Researcher: What surface of the target does this nanobody cover? The target is an ABM domain-containing protein from Bacteroidales.

Target: MIRLNVFVRVNETNREKAIEAAKELTACSLKEEGCIAYDTFESSTRRDVFMICETWQNAEVLAAHEKTAHFAQYVGIIQELAEMKLEKFEF

Starting nanobody: DVQLVESGGGLVQAGGSLRLSCAASGFPFVNEVPYWGRQAPGKGREWVSGIDDDGISRAYASSVKGRFTISRDNAKNTLYLQMNNLKPEDTALYYCARWVEFKDDMIRYWGQGTQVTVSS

This is the structural model for those sequences.
């Protein structure tokens, strides 16, 4: 399985739009084959940070996820509004 | 080397049309989902449209839905944006962009862009 922790740092002006995009991305991603877990979490101590946590069955389903229109849309939106950092773990 | 080269911009009157192209090289375009963004002078960046890897599923910002059509030609490594019924508020630098995973960063990579100017 693959675990992704995606940290998003976003200024106050863009925060609401970035979180809205992350919510839509979460809803679409949960419908994908091989998506085991997907959710978005706001930091309780840092207003400019939120995190998207994902668990995928294997590298093939993760690669398929990264080729979807909803990935292009909502990751693209967040990419234009914020900075993203990724932690990837295999288990 | 990775390159994204936009073309097809220009000066056009309101109601007119333009077709933008983004020629990609140096990466496996068929495995990627690049997107169109734009930036008006003195404004923040705006995501415009995205498309999946086989070109079937497409998405648009609400401000352009019904007027713009994204497409891709994977044999030519090219992304397109057909822009119809252009309005003065569409005036911007248009660019294609992709994300790149590098170590623990998701890096935005984008071309130089092509200027679209819509006169009233």
């Amino acid at each position: 399985m693959i675990r992704l922790n995606v940290f998003v740092r976003v200024n106050e002006t863009n925060r609401e739009k970035a979180i809205e995009a992350a919510k839509e991305l979460t809803a679409c991603s949960l419908k994908e084959e091989g998506c085991i877990a997907y959710d978005t979490f706001e930091s309780s101590t840092r207003r400019d940070v939120f995190m998207i946590c994902e668990t995928w069955q294997n590298a093939e389903v993760l690669a398929a996820h990264e080729k979807t229109a909803h990935f292009a849309q909502y990751v693209g939106i967040i990419q234009e509004l914020a900075e993203m950092k990724l932690e990837k773990f295999e288990f | 080397d990775v390159q994204l080269v936009e073309s097809g911009g220009g000066l056009v009157q309101a109601g007119g049309s333009l077709r933008l192209s983004c020629a990609a090289s140096g990466f496996p375009f068929v495995n990627e989902v690049p997107y169109w963004g734009r930036q008006a002078p003195g404004k923040g960046r705006e995501w415009v449209s995205g498309i999946d890897d086989d070109g079937i599923s497409r998405a648009y910002a609400s401000s352009v839905k019904g007027r713009f059509t994204i497409s891709r030609d994977n044999a030519k490594n090219t992304l397109y944006l057909q822009m119809n019924n252009l309005k003065p508020e569409d005036t911007a630098l248009y660019y294609c962009a992709r994300w790149v995973e590098f170590k623990d960063d998701m890096i935005r990579y984008w071309g130089q862009g092509t200027q679209v100017t819509v006169s009233s």

Modeller: It covers a helical stretch, from Glu66 to Glu80, and the strand that follows. The binder's CDR1 and CDR2 meet the end around target Lys67, framework Trp47 lies against the middle, and CDR3 reaches the strand. Binder Tyr35, Arg45, Tyr95 and Arg108 surround target Glu80. All structures and binding outcomes here are computed, not measured. Numbering is sequential, without an antibody scheme.

Researcher: Is binding lower or higher after D52I and A59G in CDR2?

Modeller: Far lower, by prediction. Binder Asp52 originally rests against target Thr68 and Ala69, and binder Ala59 against target Gln73. The variant has no reliable placement, and the two mutations' effects cannot be separated.

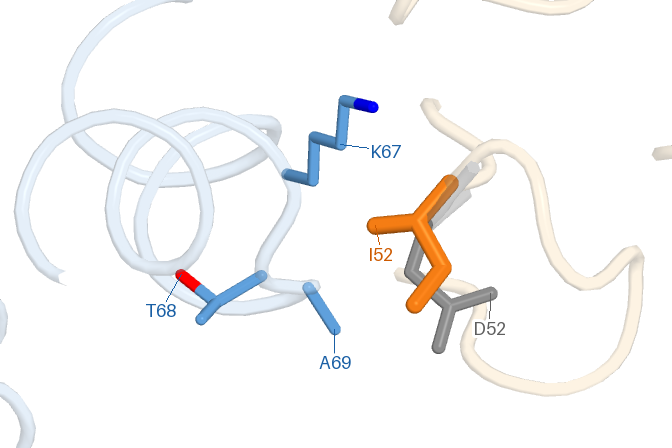
D52I near target Lys67, Thr68 and Ala69, with the old side chain gray, the new one orange and target residues blue. Dashes in these pictures mark polar contacts in a single prediction; the text counts only contacts that most of the models share.

Researcher: Evaluate the effect of D53A, also in CDR2, on affinity.

Modeller: Predicted affinity increases, making this the best design so far. Alanine keeps aspartate's backbone hydrogen bond and packing with target Lys67, while binder Val33 gains contact with target Phe71. The negative charge seems unnecessary here, even beside a lysine.

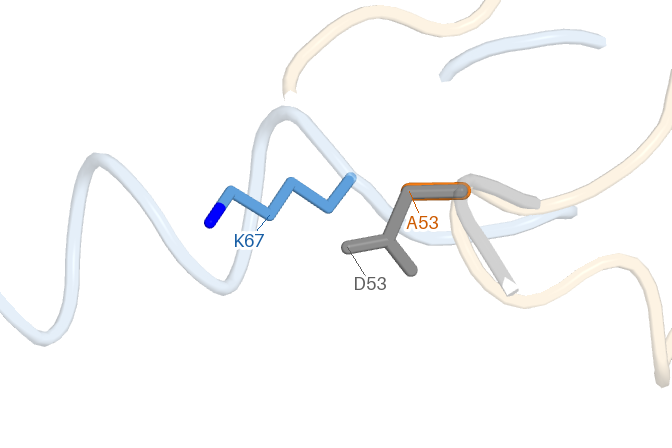
D53A beside target Lys67.

Researcher: With Ala53 in place, say whether M106F in CDR3 raises binding.

Modeller: It doesn't; predicted binding falls sharply. Phenylalanine still touches target Met84 and Leu86, but loses methionine's backbone hydrogen bond to Met84. Binder Trp47 also loses its hydrogen bond to target Ala72, though binder Arg108 gains one to target Gln79. A rigid ring may fit poorly against this strand.

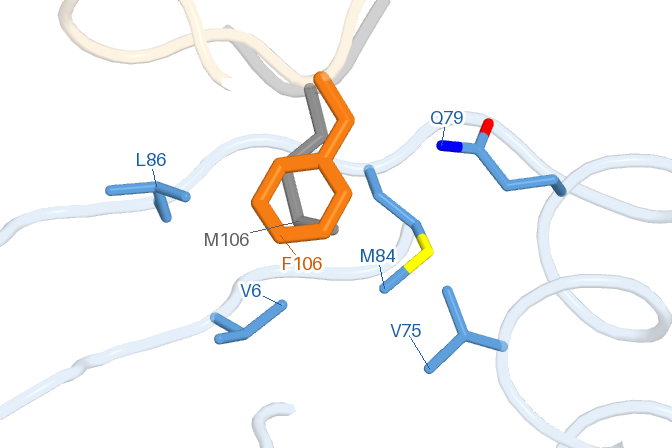
M106F among target Val75, Gln79, Met84 and Leu86.

Researcher: Would I51D in CDR2, together with M106W, likely compromise the binder's hold?

Modeller: Yes, severely, the predictions say, leaving no dependable pose. Binder Ile51 only grazes target Ala72, whereas Met106 sits against the target strand. Tryptophan may be too bulky there, or the new charge at 51 may disturb the nanobody's own packing.

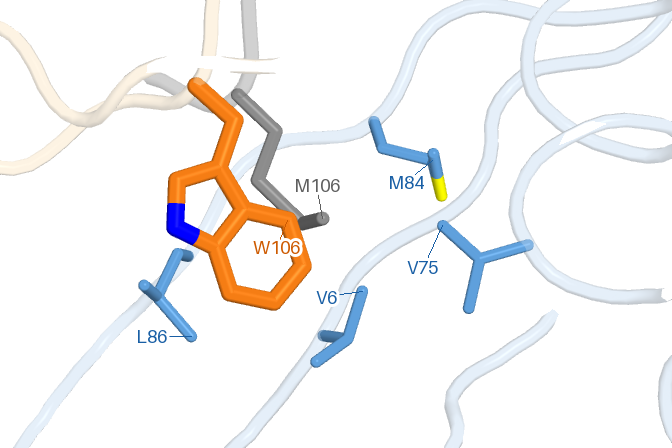
M106W laid onto the earlier design's pose, with target Val6, Val75, Met84 and Leu86.

Researcher: Is binding lower or higher after A53V plus R108K in CDR3?

Modeller: Much lower in the prediction, with the new contacts uncertain. Binder Arg108 lies against target Gln79 and forms a salt bridge with Glu80. Lysine keeps the charge but lacks arginine's broad hydrogen-bonding head, while branched valine could crowd target Lys67. Either might be responsible.

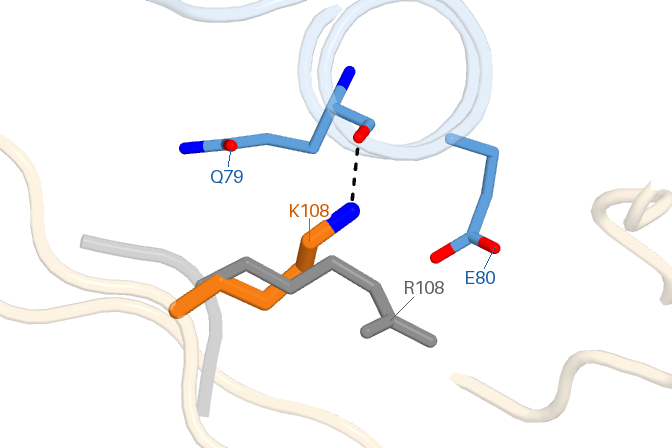
R108K beside target Gln79 and Glu80.

Researcher: Evaluate N31W in CDR1 combined with R108H.

Modeller: Computed affinity decreases greatly, and no clear binding arrangement emerges. Tryptophan replaces a small amide that hydrogen-bonds to target Lys67. Histidine, shorter than arginine and mostly neutral, is unlikely to preserve the salt bridge to target Glu80. Both are plausible costs.

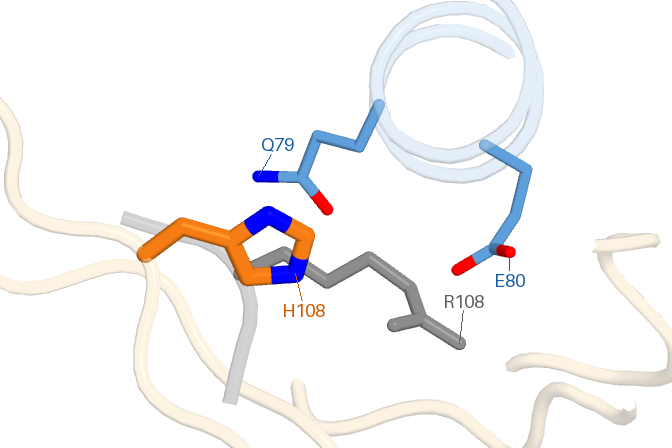
R108H beside target Gln79 and Glu80.

Researcher: Say whether G50V in CDR2, with M106D, raises binding.

Modeller: It doesn't; modelled binding drops steeply. Binder Gly50 only brushes target Ala72, whereas valine meets Gln73 in a shifted pose. Asp106 has no lasting target contact, and binder Val33, Trp47 and Asp52 lose interactions. A carboxylate probably suits the target's greasy Met84 and Leu86 poorly, though valine could also drive the shift.

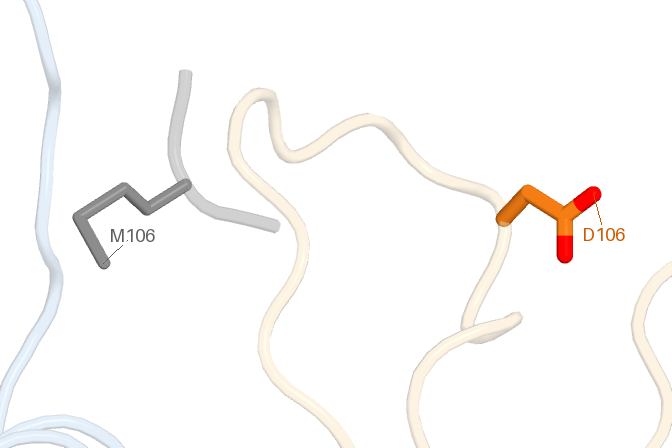
M106D with the old binder laid onto the new pose and no target residue close enough to draw.

Researcher: Would R98S and W99L in CDR3 likely compromise the hold?

Modeller: Yes, a large loss is predicted, and the binder cannot be placed with confidence. Beforehand, its Arg98 backbone hydrogen-bonds to target Gln79, and its Trp99 leans on target Glu66 and Phe71. Leucine offers less surface, while serine might alter the loop's shape.

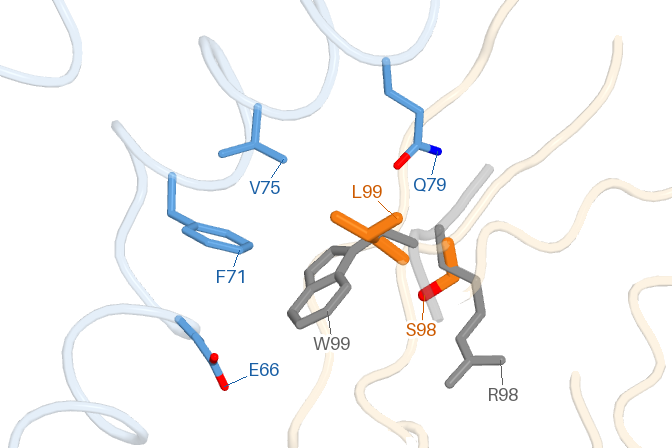
W99L and R98S with target Glu66, Phe71, Val75 and Gln79.

Researcher: Is binding lower or higher after N31D and M106I?

Modeller: Higher, as modelled, so both join Ala53 in the best design so far. Binder Asp31 turns a hydrogen bond with target Lys67 into a salt bridge. Binder Ile106 keeps the hydrophobic contact with target Met84 and Leu86, without the backbone bond, and binder Trp99 trades target Glu66 for Val75. The charge pairing is an appealing explanation, but neither mutation appears alone.

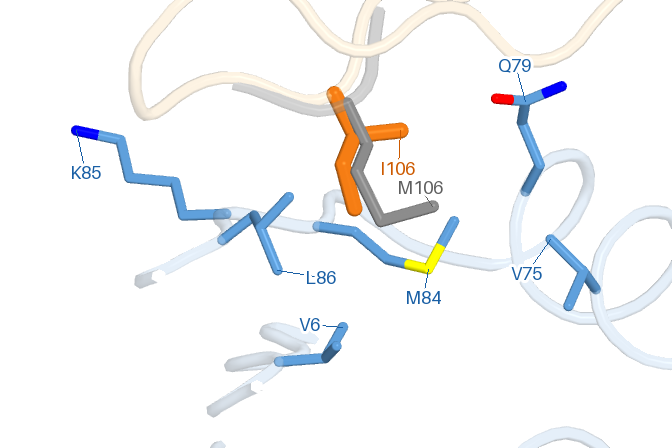
M106I among target Val75, Gln79, Met84 and Leu86.

Researcher: Evaluate the effect of V33A in CDR1.

Modeller: Predicted affinity decreases. Valine touches target Lys67, Phe71 and Ala72, but alanine reaches only Lys67. The missing methyl groups probably leave a gap against the helix, so valine stays.

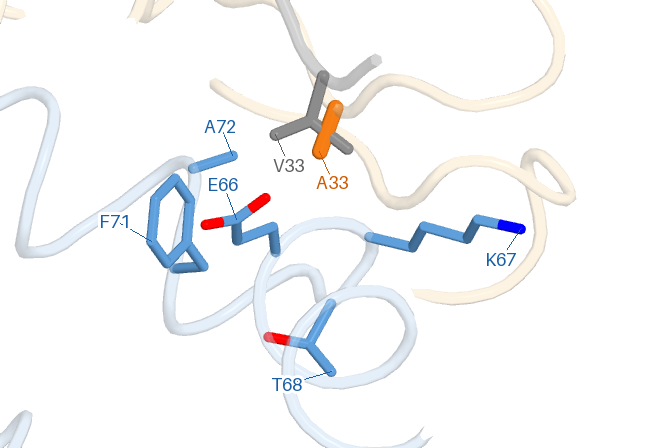
V33A facing target Lys67, Phe71 and Ala72.

Researcher: Say whether D52N raises binding.

Modeller: It doesn't; it greatly lowers computed binding and leaves the pose unresolved. Asparagine is about aspartate's size, so packing against target Thr68 and Ala69 doesn't explain the loss. The carboxylate may help organize CDR2 or complement nearby target Lys67.

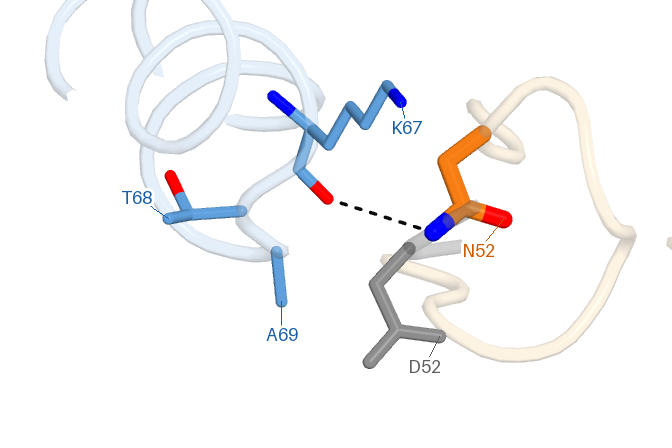
D52N near target Lys67, Thr68 and Ala69.

Researcher: Would D31G with D52E likely compromise the hold?

Modeller: Yes, the expected hold is far weaker. Glycine gives up the salt bridge and scarcely reaches target Lys67. Glutamate retains contact with target Thr68 and Ala69 and adds a hydrogen bond to Ala69's backbone, but binder Trp47 and Ala53 lose their hydrogen bonds. The missing charge or the longer side chain could outweigh that gain.

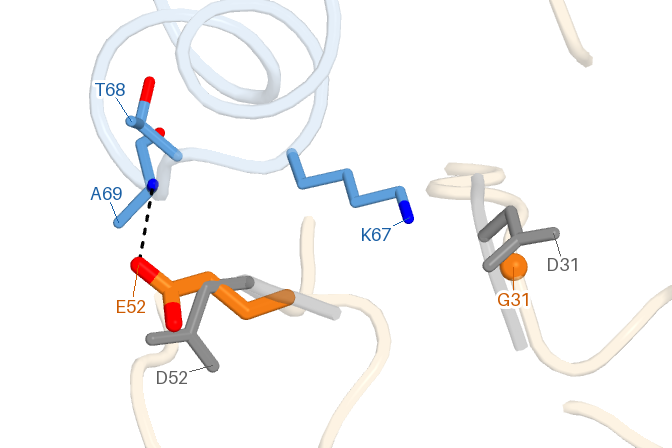
D52E and D31G with target Lys67, Thr68 and Ala69.

Researcher: Is binding lower or higher when D52N comes with D104T in CDR3?

Modeller: Predicted binding is far lower, with no trustworthy pose. Binder Asp104 normally pairs backbone to backbone with target Leu86. Since D52N causes a large loss alone, this variant says little about threonine.

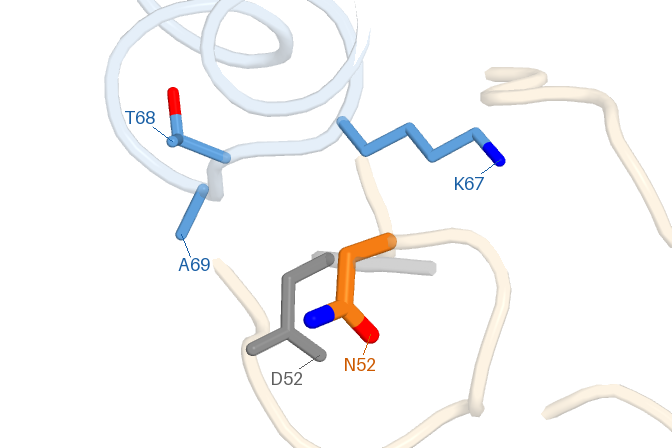
D52N in the paired variant, near target Lys67, Thr68 and Ala69.

Researcher: Evaluate G50M together with W99N.

Modeller: Modelled affinity decreases sharply, and the binder finds no settled position. Small, polar asparagine replaces the ring covering target Phe71 and Val75, while methionine adds bulk near target Ala72. Lost hydrophobic contact, crowding or both could account for it.

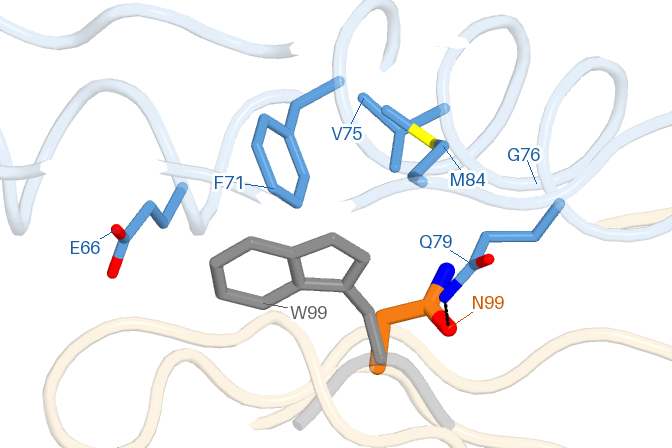
W99N with target Phe71, Val75 and their neighbours.

Researcher: Say whether V33M with I51A raises binding.

Modeller: It doesn't; binding is predicted to be much weaker, with the geometry uncertain. Methionine may be too long for valine's place against target Lys67, Phe71 and Ala72. Binder Ile51 hardly meets the target, so any cost of shortening it may arise within the nanobody.

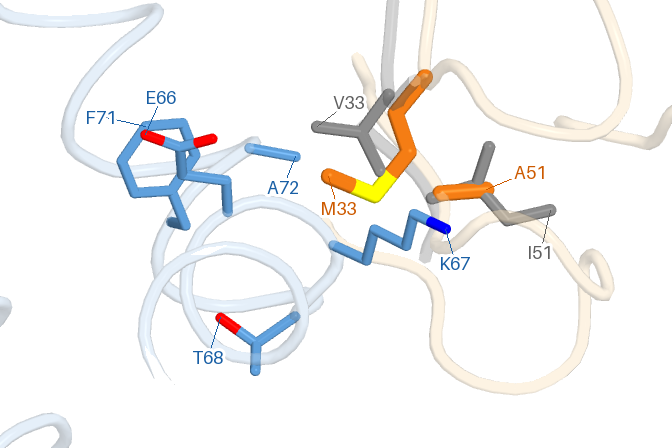
V33M and I51A near target Lys67, Phe71 and Ala72.

Researcher: Would A53F likely compromise the hold?

Modeller: Yes, the computed loss is large. Phenylalanine still touches target Lys67, but their backbone hydrogen bond disappears. Binder Asp52 loses target Thr68, and binder Trp47 loses its bond to target Ala72, although binder Trp99 regains target Glu66. The ring seems to keep CDR2 from seating closely.

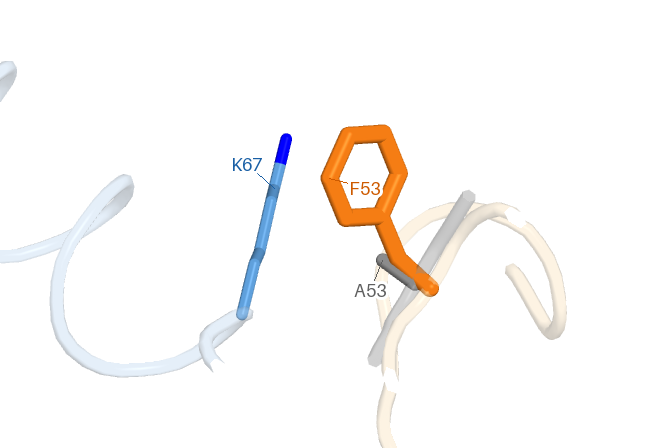
A53F beside target Lys67.

Researcher: Is binding lower or higher after D104T alone?

Modeller: Neither; it is predicted to be essentially the same. Threonine preserves the hydrogen bond with target Leu86, which uses only backbone atoms, probably explaining the tolerance. The best design so far keeps Asp104.

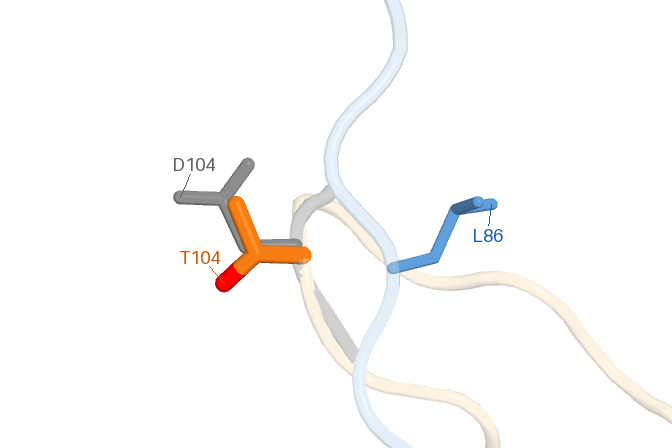
D104T beside target Leu86.

Researcher: Evaluate S57D in CDR2 with I107G in CDR3.

Modeller: Predicted affinity increases, and both mutations are kept. Binder position 57 only skims target Ala69 before and after, while glycine gives up isoleucine's faint contact with target Gln79. Binder Trp99 gains target Met84, but binder Asp104 loses its backbone bond and Ile106 its packing against the strand. Glycine may let CDR3 settle differently, though these contacts don't clearly explain the gain.

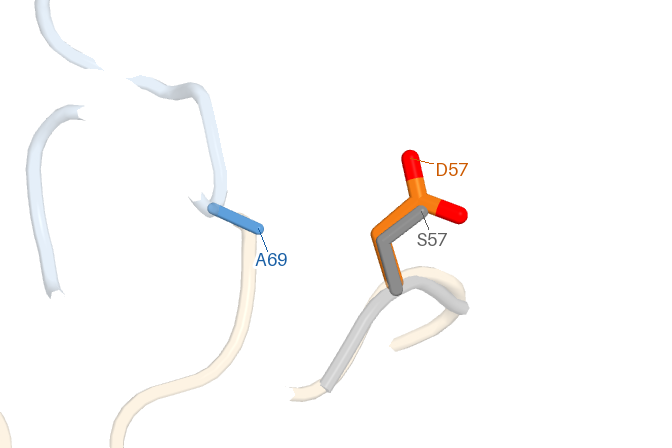
S57D near target Ala69.

Researcher: Which design is best overall?

Modeller: The one carrying N31D, D53A, S57D, M106I and I107G. Its predicted binding is far better than the starting design's, and its interface is modelled with confidence.

Final nanobody: DVQLVESGGGLVQAGGSLRLSCAASGFPFVDEVPYWGRQAPGKGREWVSGIDADGIDRAYASSVKGRFTISRDNAKNTLYLQMNNLKPEDTALYYCARWVEFKDDIGRYWGQGTQVTVSS

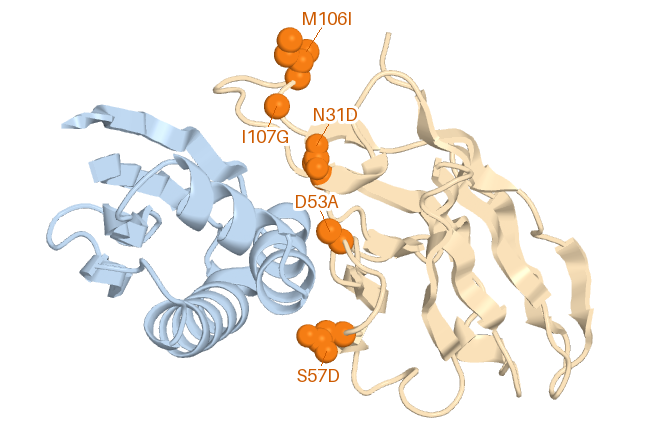
The whole final complex, with the target pale blue, the binder pale orange and side chains that differ from the start as orange spheres.

Researcher: What does this target want from a binder?

Modeller: Around target Lys67, the predictions favor acidic and compact binder residues: Asp31 for a salt bridge, Asp52 beside target Thr68 and Ala69, and a small Ala53 making a backbone hydrogen bond. Single mutations support the choices at 52 and 53, while Asp31 is favored only as part of a pair.

Along the helix, they favor fitted hydrophobic side chains. Binder Val33 meets target Phe71 and Ala72, binder Trp47 covers target Gln73, Gly76 and Ile77, and binder Trp99 spans target Phe71, Val75 and Met84.

Target Glu80 takes hydrogen bonds from binder Tyr35 and Tyr95 and a salt bridge from Arg45, while target Lys88 pairs with binder Glu101. Those binder residues, like Trp47, are never varied, so their importance is inferred from contacts. Binder Arg98 and Arg108 end up engaging target Gln79. Strand contacts from binder positions 104 and 106 appear dispensable in the final design.

The predictions argue against swapping the binder's Asp52 for its neutral amide, shrinking Val33, or putting an aromatic ring at 53 or 106. Less certainly, because the mutations come in pairs, they also disfavor enlarging Gly50, placing an acid at 106, or replacing Ile51, Trp99 or Arg108.